# Remodelling a Nanobody Against a Bacterial Response Regulator

The target is a two-component system response regulator from bacteria, or possibly one domain of it. Proteins of this family typically take a phosphate group from a partner kinase and pass the signal on. The binder is a nanobody, a single antibody domain that usually meets its target through three variable loops: CDR1, CDR2 and CDR3.

Target sequence: MPQSANILVIEDEEPMRVLLAAELADEGYDVVTAASGEEGLALFDAKRPDLVILDIKMAGIGGMKTLELMRERTLDVPVLLFTAYPEYKQDFNAWASDDYVVKSSDMAPLKEKIRFHLSARRNR

Starting nanobody: QVQLVESGGGLVQAGGSLRLSCAASGRTDSINAIGWFRQAQGKEREFVATINWNSGSTYYTNSVKGRFTISRDDATNTVYLQMNSLKPEDTAIYYCAAKVPRFGGGYFRVSGYDYWGQGTQVTVSS

Co-folded model of the target and the binder:
């Protein structure tokens, strides 16, 4: 399939949301962003992405509830948690995600995990 | 060490039902989740359903939602998979697996599970 993967980024802080969109677009992905869990779920329902990047700590319903609701919809889409708060790695609800990346100035770990999970999708 | 024993497999006509059991023994105090995986001939082992031991949260692969129900009996450390409206595509060896507390592999992949039963065959005739 010679088409770009579609990534949904759910992040409430605009500077980080803009940075992620730019970094991932440079990698060749088609990126859609949401500023909240609610908006993210609406976009997820409208056009199912190939992968989701989800910040846990957000206003509104928050990242954990967003993760729960996405898993009720489907398990087929990889969800990567991307957060400044490593303590959520020990939250059993966070284990419903596919991977966990702590925010840092180095985007390479995130990009590596995106590539891994896209290549590991069921069509392998 | 955790030991898992599956039972309840067999031959059933399409549209029928089976209930699989997974009895856990040994160091069961360390179990975080018990799940069911299946492997059809010529295919890789795939996730079916899991139940989180602490929260009671359940997760199902899309192809079994509404047909399969996972449940647990705390008194006996046994997990059940009730399989209704069975289809020929459900034919596989079904494996019970236990996850200890760790993030790696999550709930939905073989790599997330630490202990495995020997499997029980489910065959659905058309």
């Amino acid at each position: 399939m010679p088409q770009s993967a579609n990534i949904l980024v759910i992040e409430d802080e605009e500077p980080m949301r803009v940075l992620l969109a730019a970094e991932l677009a440079d990698e060749g992905y088609d990126v859609v962003t949401a500023a909240s869990g609610e908006e993210g779920l609406a976009l997820f329902d409208a056009k199912r992405p190939d992968l989701v990047i989800l910040d846990i700590k957000m206003a509104g319903i928050g990242g954990m509830k967003t993760l729960e609701l996405m898993r009720e919809r489907t398990l087929d889409v990889p969800v990567l948690l991307f957060t400044a708060y490593p303590e959520y790695k020990q939250d059993f609800n966070a284990w419903a995600s596919d991977d966990y990346v702590v925010k840092s100035s180095d985007m390479a770990p995130l990009k590596e995990k995106i590539r891994f999970h896209l290549s590991a999708r069921r069509n392998r | 060490q955790v030991q898992l024993v599956e039972s309840g497999g067999g031959l059933v006509q399409a549209g029928g039902s089976l209930r699989l059991s997974c009895a856990a023994s040994g160091r069961t105090d360390s179990i975080n989740a018990i799940g069911w995986f299946r492997q059809a001939q010529g295919k890789e082992r795939e996730f079916v359903a899991t139940i989180n031991w602490n929260s009671g949260s359940t997760y199902y692969t899309n192809s079994v939602k509404g047909r399969f129900t996972i449940s647990r009996d705390d008194a006996t450390n046994t997990v059940y998979l009730q399989m209704n409206s069975l289809k020929p595509e459900d034919t596989a060896i079904y494996y019970c697996a236990a996850k200890v507390p760790r993030f790696g592999g999550g709930y939905f992949r073989v790599s997330g599970y630490d202990y495995w039963g020997q499997g029980t065959q489910v065959t659905v005739s058309s």

Residues are numbered sequentially along each chain as shown, not by an antibody scheme. The site on the target combines several kinds of surface. Phe92, Trp95, Ala96 and Leu75 are hydrophobic, Asp76, Asp98 and Asp99 carry negative charge, and Arg71, Lys89 and Arg124 carry positive charge. For the starting nanobody, the model settles on no definite arrangement against this surface.

Everything here, structures and outcomes alike, comes from computation; nothing was measured in the laboratory. Each step makes one or two edits to the parent sequence, the best design so far, and an edited design replaces its parent only if it is predicted to bind better.

## 1. Aspartic acid in place of Arg109

The first step puts aspartic acid in place of Arg109, in CDR3. Computed binding goes down, and the parent sequence stays as it was. The edit swaps a long, positively charged side chain for a short, negative one. Neither version has a definite modelled position on the target, so the contacts cannot say why the reversal of charge is unfavorable.

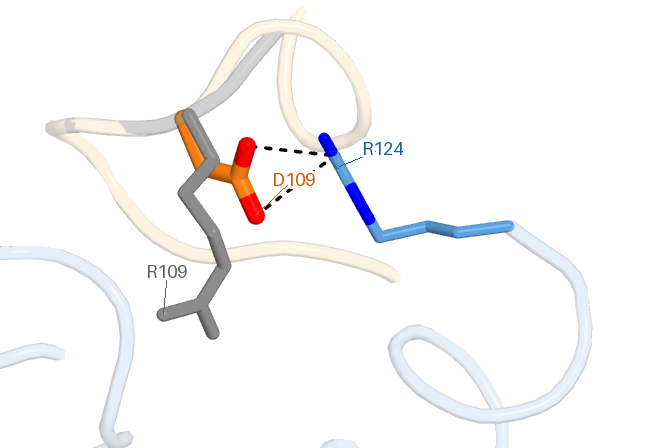
Aspartic acid in place of the binder's Arg109, near the target's Arg124, with the old side chain in gray, the new one in orange and the target in blue; the old binder is laid onto the new pose. Here and below, any dashes link polar atoms that lie close in one sampled model; the text follows the consensus of the predictions, so the two can differ.

## 2. Leucine in place of Tyr59

This step puts leucine in place of Tyr59, in CDR2. The result is a poorer predicted binder, and the edit is dropped. Leucine keeps the hydrophobic character of the position but loses the aromatic ring and its hydroxyl group. One of those features may matter here, but with no definite arrangement before or after, the model shows no contact to support the idea.

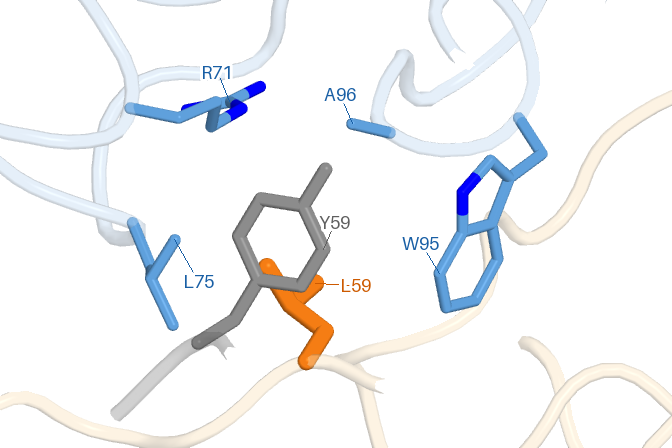
Leucine in place of the binder's Tyr59, with the target's Arg71, Leu75, Trp95 and Ala96.

## 3. Tryptophan in place of Arg102

Here tryptophan takes the place of Arg102, in CDR3. Computed binding stays level, so the parent sequence is kept. A flexible, charged side chain has become a broad aromatic one without a predicted gain or loss. Again there is no definite pose for either version, and the contacts offer no explanation.

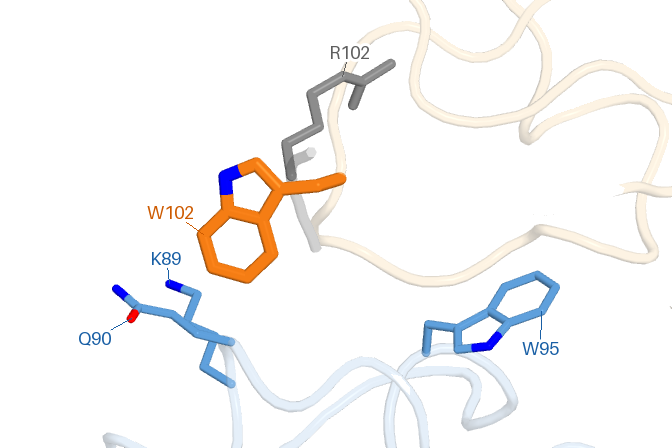
Tryptophan in place of the binder's Arg102, with the target's Lys89, Gln90 and Trp95.

## 4. Aspartic acid in place of Arg102

The same position now receives aspartic acid in place of Arg102. Computed binding goes up, and this design becomes the parent sequence. The model also settles on an arrangement, yet Asp102 itself makes no steady contact with the target, so the contacts do not explain the gain. Removing the arginine's positive charge is probably not enough by itself, since tryptophan removed it too and left the prediction level.

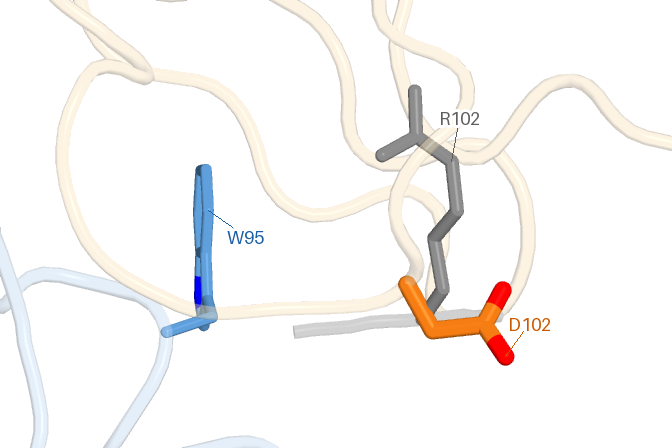
Aspartic acid in place of the binder's Arg102, with the target's Trp95.

## 5. Leucine in place of Gly106

This step puts leucine in place of Gly106, in CDR3. Computed binding falls sharply, and the edit is not kept. In the parent sequence, Gly106 lies lightly against the target's Ser97 and Asp98. With leucine there, the model no longer finds a definite arrangement. A likely reason is size: glycine has no side chain beyond a hydrogen, and leucine brings a bulky one to a place where the two proteins already meet.

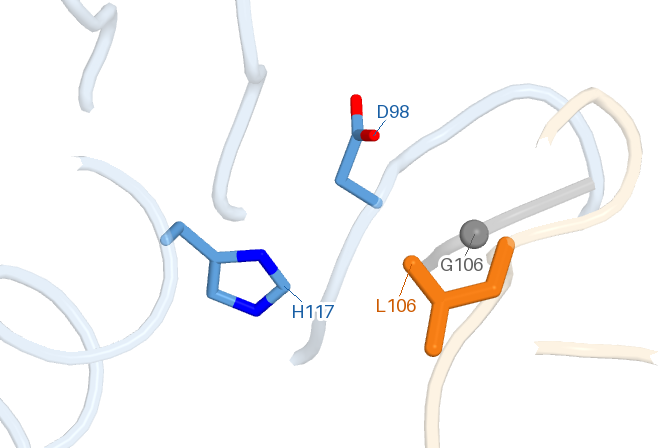
Leucine in place of the binder's Gly106, with the target's Asp98 and His117.

## 6. Leucine in place of Tyr107

Next, leucine stands in place of Tyr107, the neighboring residue in CDR3. Computed binding is essentially unchanged, and the parent sequence remains. Tyr107 rests against the target's Trp95. Leu107 does so as well, reaches Phe92, and forms a backbone-to-backbone hydrogen bond with Trp95.

The binder shifts as a whole, and other contacts are traded. Its Asn32 and Lys99 now meet Trp95, while Thr50 leaves it; Asn52 moves from Trp95 to Phe92, and Ser55 lets go of Phe92. The level result may reflect that leucine, too, offers a hydrophobic surface to the target's aromatic rings.

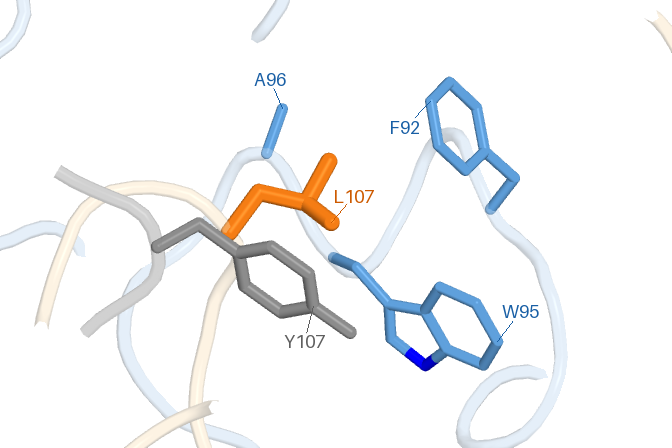
Leucine in place of the binder's Tyr107, with the target's Phe92, Trp95 and Ala96.

## 7. Asparagine in place of Ser57

This step puts asparagine in place of Ser57, in CDR2. The prediction neither improves nor worsens, and the edit is set aside. Both side chains lie against the target's Phe92. The pose shifts a little: the binder's Phe103 gains a contact with Asp99, while Thr50 and Tyr59 lose theirs with Trp95. Serine and asparagine are both small to medium, uncharged and polar, which may be why the exchange makes so little difference.

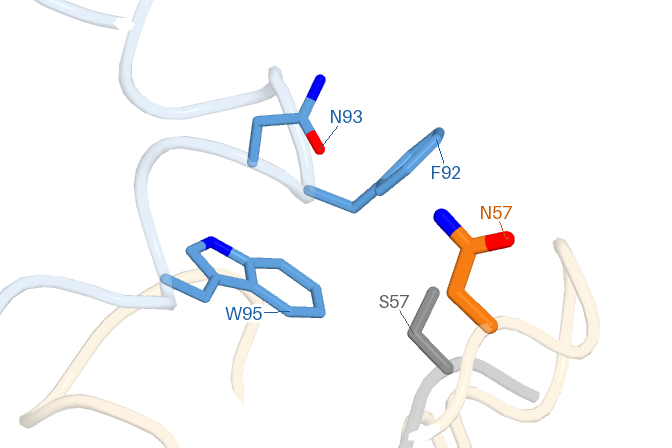
Asparagine in place of the binder's Ser57, with the target's Phe92, Asn93 and Trp95.

## 8. Aspartic acid in place of Gly104 and alanine in place of Gly106

Two CDR3 edits come together: aspartic acid in place of Gly104 and alanine in place of Gly106. The pair makes a poorer predicted binder, and neither edit is carried forward. In the parent sequence, Gly104 lightly meets the target's Asp98 and Asp99, and Gly106 meets Ser97 and Asp98. Both contacts lose their definition in the edited design. Added bulk along this close stretch may be to blame, though the step cannot divide the loss between the two positions.

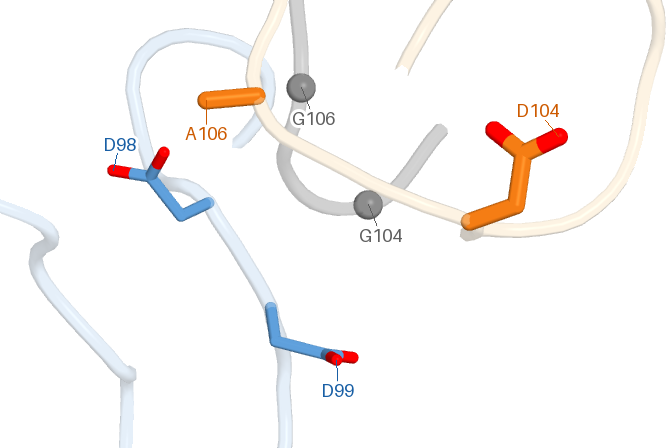
Aspartic acid in place of the binder's Gly104 and alanine in place of its Gly106, with the target's Asp98 and Asp99; the variant is laid onto the earlier design's pose.

## 9. Serine in place of Gly106

Now serine alone takes the place of Gly106. Computed binding goes down, and the parent sequence is retained. The light contact with the target's Ser97 and Asp98 is no longer defined. Serine is small and polar, so this result suggests that even a modest side chain is too much at position 106, in keeping with the sharper fall seen with leucine.

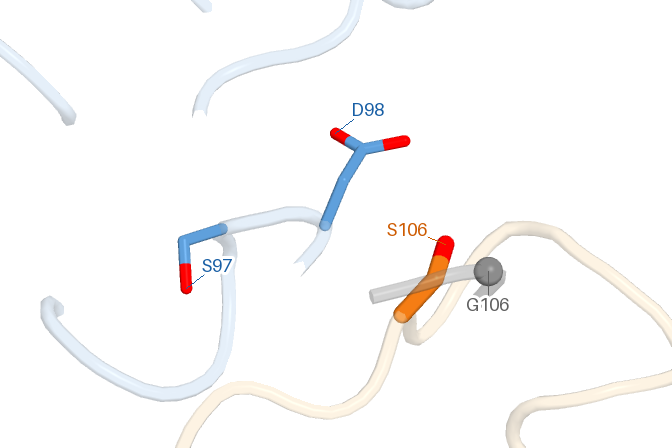
Serine in place of the binder's Gly106, with the target's Ser97 and Asp98.

## 10. Lysine in place of Gly104 and leucine in place of Phe108

This step combines lysine in place of Gly104 with leucine in place of Phe108, both in CDR3. Predicted binding is weaker, and both edits are dropped. Before the change, Gly104 lightly meets the target's Asp98 and Asp99, while Phe108 lies against Arg71, Leu75 and Ala96. Afterward, neither position has a definite contact. The smaller, non-aromatic leucine may cover that patch less well, but the lysine could equally be responsible.

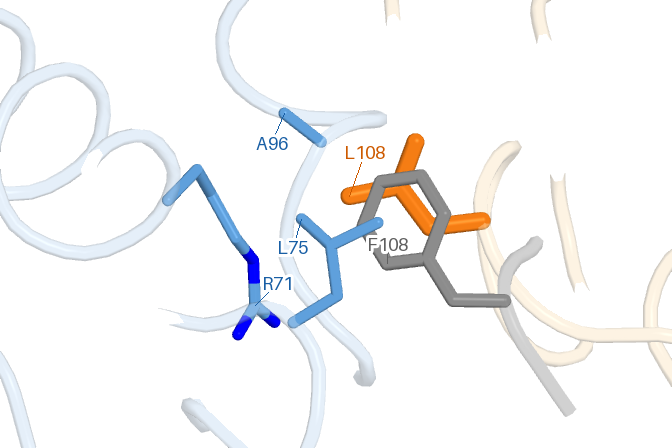
Leucine in place of the binder's Phe108, with the target's Arg71, Leu75 and Ala96.

## 11. Alanine in place of Tyr107 and glutamine in place of Ser111

Here alanine replaces Tyr107 and glutamine replaces Ser111, again in CDR3. Together they give a better predicted binder, which becomes the parent sequence. At the edited positions little changes: residue 107 still rests on the target's Trp95, and residue 111 still grazes Ala120.

The differences lie elsewhere. The binder's Ala33 gains Trp95, Tyr59 gains Leu75 and Phe103 gains Ala94. In exchange, Glu44 loses Arg124, and the side chain of Arg109 loses a hydrogen bond to the backbone of Val77. The smaller alanine may let neighboring residues come closer, but the gain belongs to the pair.

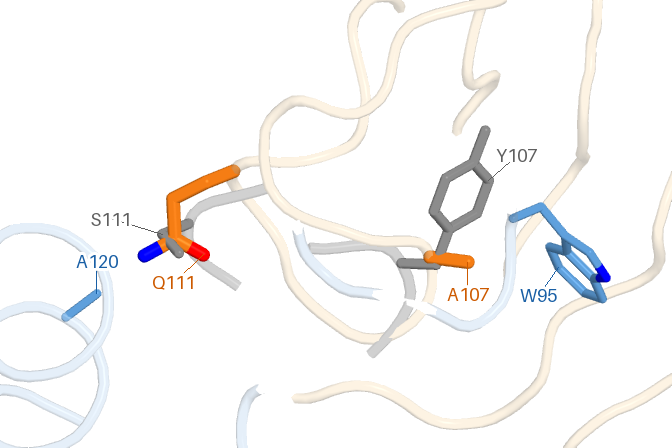
Alanine in place of the binder's Tyr107 and glutamine in place of its Ser111, with the target's Trp95 and Ala120.

## 12. Isoleucine in place of Phe103

This step puts isoleucine in place of Phe103, in CDR3. Computed binding holds steady, and the parent sequence is unchanged. Phe103 lies against the target's Lys89, Ala94, Asp99 and Tyr100, whereas Ile103 makes no steady contact. Losing four contacts would ordinarily suggest a penalty, and the listed contacts do not show what offsets it.

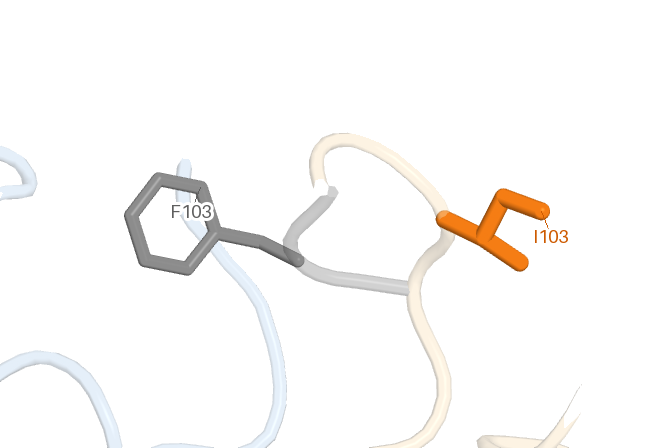
Isoleucine in place of the binder's Phe103, with the old binder laid onto the new pose; no target residue is close enough to be drawn.

## 13. Asparagine in place of Ile51

Asparagine now takes the place of Ile51, in CDR2. The outcome is a poorer predicted binder, and the edit is abandoned. Both residues graze the target's Trp95, so the direct contact hardly differs; nearby, the binder's Tyr59 loses its contact with Ala96. A polar side chain may simply suit this position less well than a hydrophobic one.

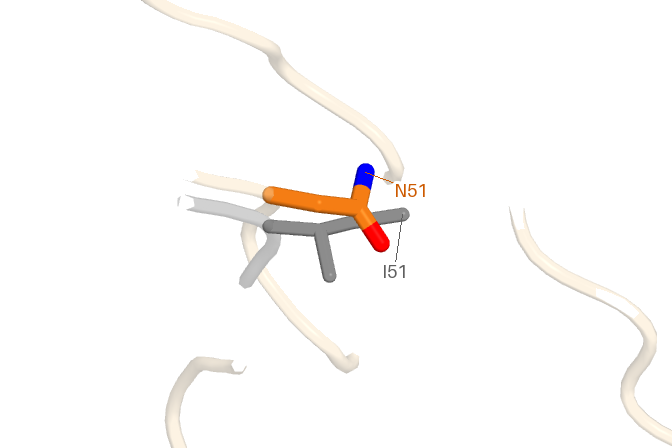
Asparagine in place of the binder's Ile51; no target residue is close enough to be drawn.

## 14. Tyrosine in place of Asn32 and tyrosine in place of Ser55

Two tyrosines enter at once, one in place of Asn32 in CDR1 and one in place of Ser55 in CDR2. Computed binding goes up, and the design carrying both becomes the parent sequence. Asn32 only grazes the target's Trp95, while Tyr32 lies firmly against it. Ser55 has no steady contact, while Tyr55 rests on Phe92. The binder's Ser57 also gains a hydrogen bond to Trp95. Aromatic side chains plausibly suit this aromatic part of the target, though the share owed to each tyrosine is unknown.

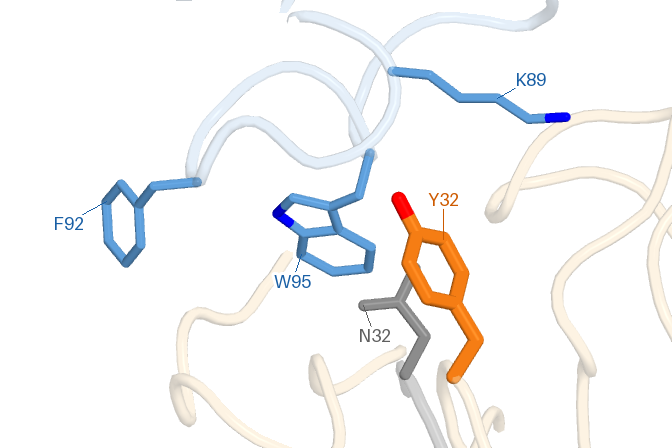
Tyrosine in place of the binder's Asn32, with the target's Lys89, Phe92 and Trp95.

## 15. Serine in place of Gly104 and threonine in place of Gly105

This step puts serine in place of Gly104 and threonine in place of Gly105, both in CDR3. The pair is a much poorer predicted binder, and the parent sequence stands. In it, both glycines lightly meet the target's Asp98 and Phe116; Gly104 also touches Asp99, and Gly105 touches His117. With side chains added, the definite arrangement is lost. Crowding is again the simplest inference, with the two edits inseparable.

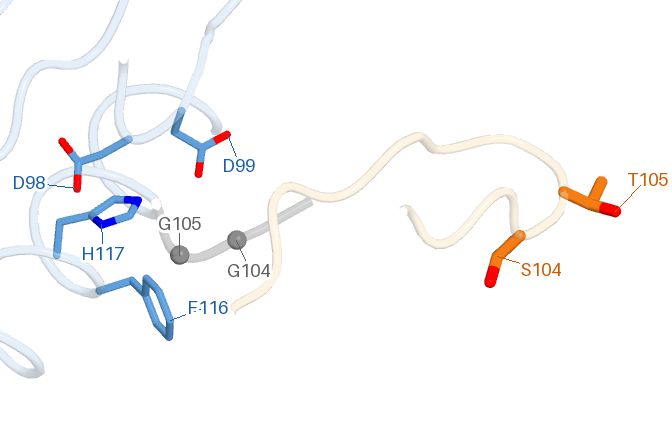
Serine in place of the binder's Gly104 and threonine in place of its Gly105, with the target's Asp98, Asp99, Phe116 and His117; the variant is laid onto the earlier design's pose.

## 16. Phenylalanine in place of Asn52 and aspartic acid in place of Arg109

The edits here are phenylalanine in place of Asn52, in CDR2, and aspartic acid in place of Arg109, in CDR3. Computed binding drops steeply, and neither edit is kept. Asn52 lies against the target's Trp95. Arg109 forms a salt bridge with Asp98, lies against Asp76, and hydrogen-bonds through its side chain to the backbone of Leu75, despite the like charges of Arg71 and Arg124 nearby.

Aspartic acid cannot keep that salt bridge, because its charge matches that of Asp98. The same edit alone also lowered predicted binding in step 1, but what phenylalanine contributes here remains unknown.

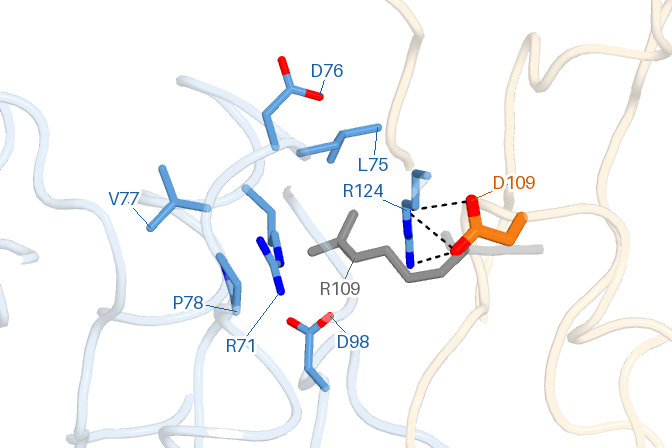
Aspartic acid in place of the binder's Arg109, with the target's Arg71, Leu75, Asp76, Val77, Pro78, Asp98 and Arg124.

## 17. Isoleucine in place of Phe103

Isoleucine in place of Phe103 is tried again, now in a parent sequence that carries Tyr32 and Tyr55. This time computed binding goes up, and the edited design becomes the parent sequence. Here Phe103 holds the target only through a backbone hydrogen bond to Lys113. Ile103 instead lies against Lys89, Ala94, Ser97, Asp99 and Tyr100.

Around it, the binder's Ser57 gains Phe92, and Asp102 forms a salt bridge with Lys89. The compact hydrophobic side chain may fit better in this setting, but step 12 shows that its benefit depends on the rest of the binder.

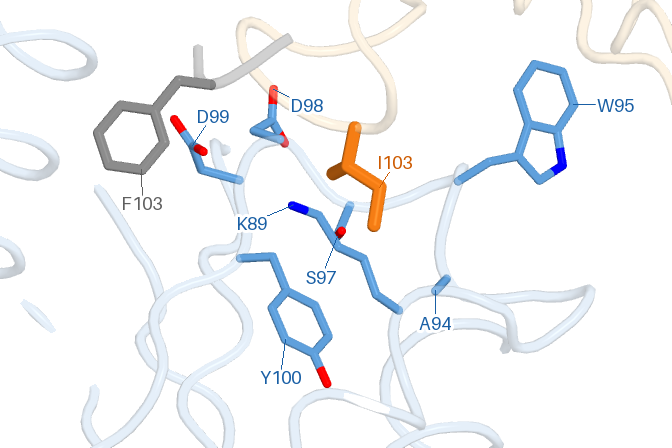
Isoleucine in place of the binder's Phe103, with the target's Lys89, Ala94, Trp95, Ser97, Asp98, Asp99 and Tyr100; the old binder is laid onto the new pose.

## The best design

The design from step 17 is the best overall, a far better predicted binder than the starting nanobody, and its modelled interface is well defined. It carries six changes: Tyr32, Tyr55, Asp102, Ile103, Ala107 and Gln111.

Best nanobody: QVQLVESGGGLVQAGGSLRLSCAASGRTDSIYAIGWFRQAQGKEREFVATINWNYGSTYYTNSVKGRFTISRDDATNTVYLQMNSLKPEDTAIYYCAAKVPDIGGGAFRVQGYDYWGQGTQVTVSS

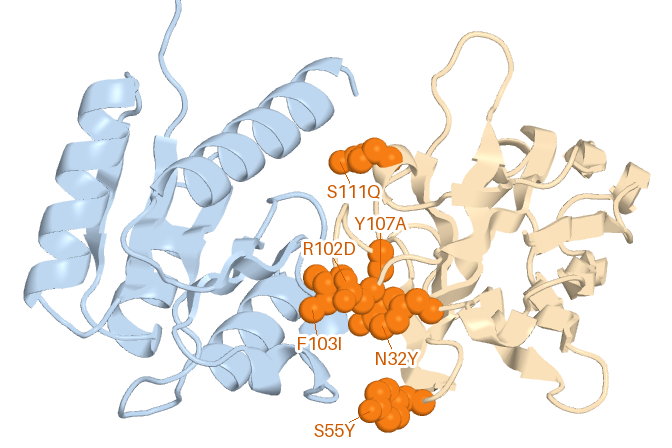
The whole complex, with the target in pale blue, the binder in pale orange and the side chains that differ from the start as orange spheres.

## What this target wants from a binder

The predictions favor covering the target's Phe92 and Trp95 with CDR1 and CDR2. Tyrosine suits positions 32 and 55, though the two were tested only together. Thr50, Asn52, Ser57 and Tyr59 complete this patch. Leucine at 59 and asparagine at 51 each lowered predicted binding, while asparagine at 57 made no difference.

In CDR3, glycine is favored from 104 to 106. Position 106 has the clearest support, since leucine and serine each failed to help when tried alone; at 104 and 105, the evidence comes only from paired edits. In the best design, Gly105 and Gly106 also form backbone hydrogen bonds with the backbone of Asp98. A small residue at 107 is compatible with good predicted binding, and the aromatic Phe108 covers Arg71, Leu75 and Ala96, though its replacement was never tested alone.

Charge should be matched to its partner. Arg109 suits Asp98, and aspartic acid there is best avoided. Asp102 pairs with Lys89 in the best design, although its predicted benefit appeared before that contact did. Isoleucine at 103 is favored only in the company of the later changes, a reminder that an edit is judged together with the sequence around it.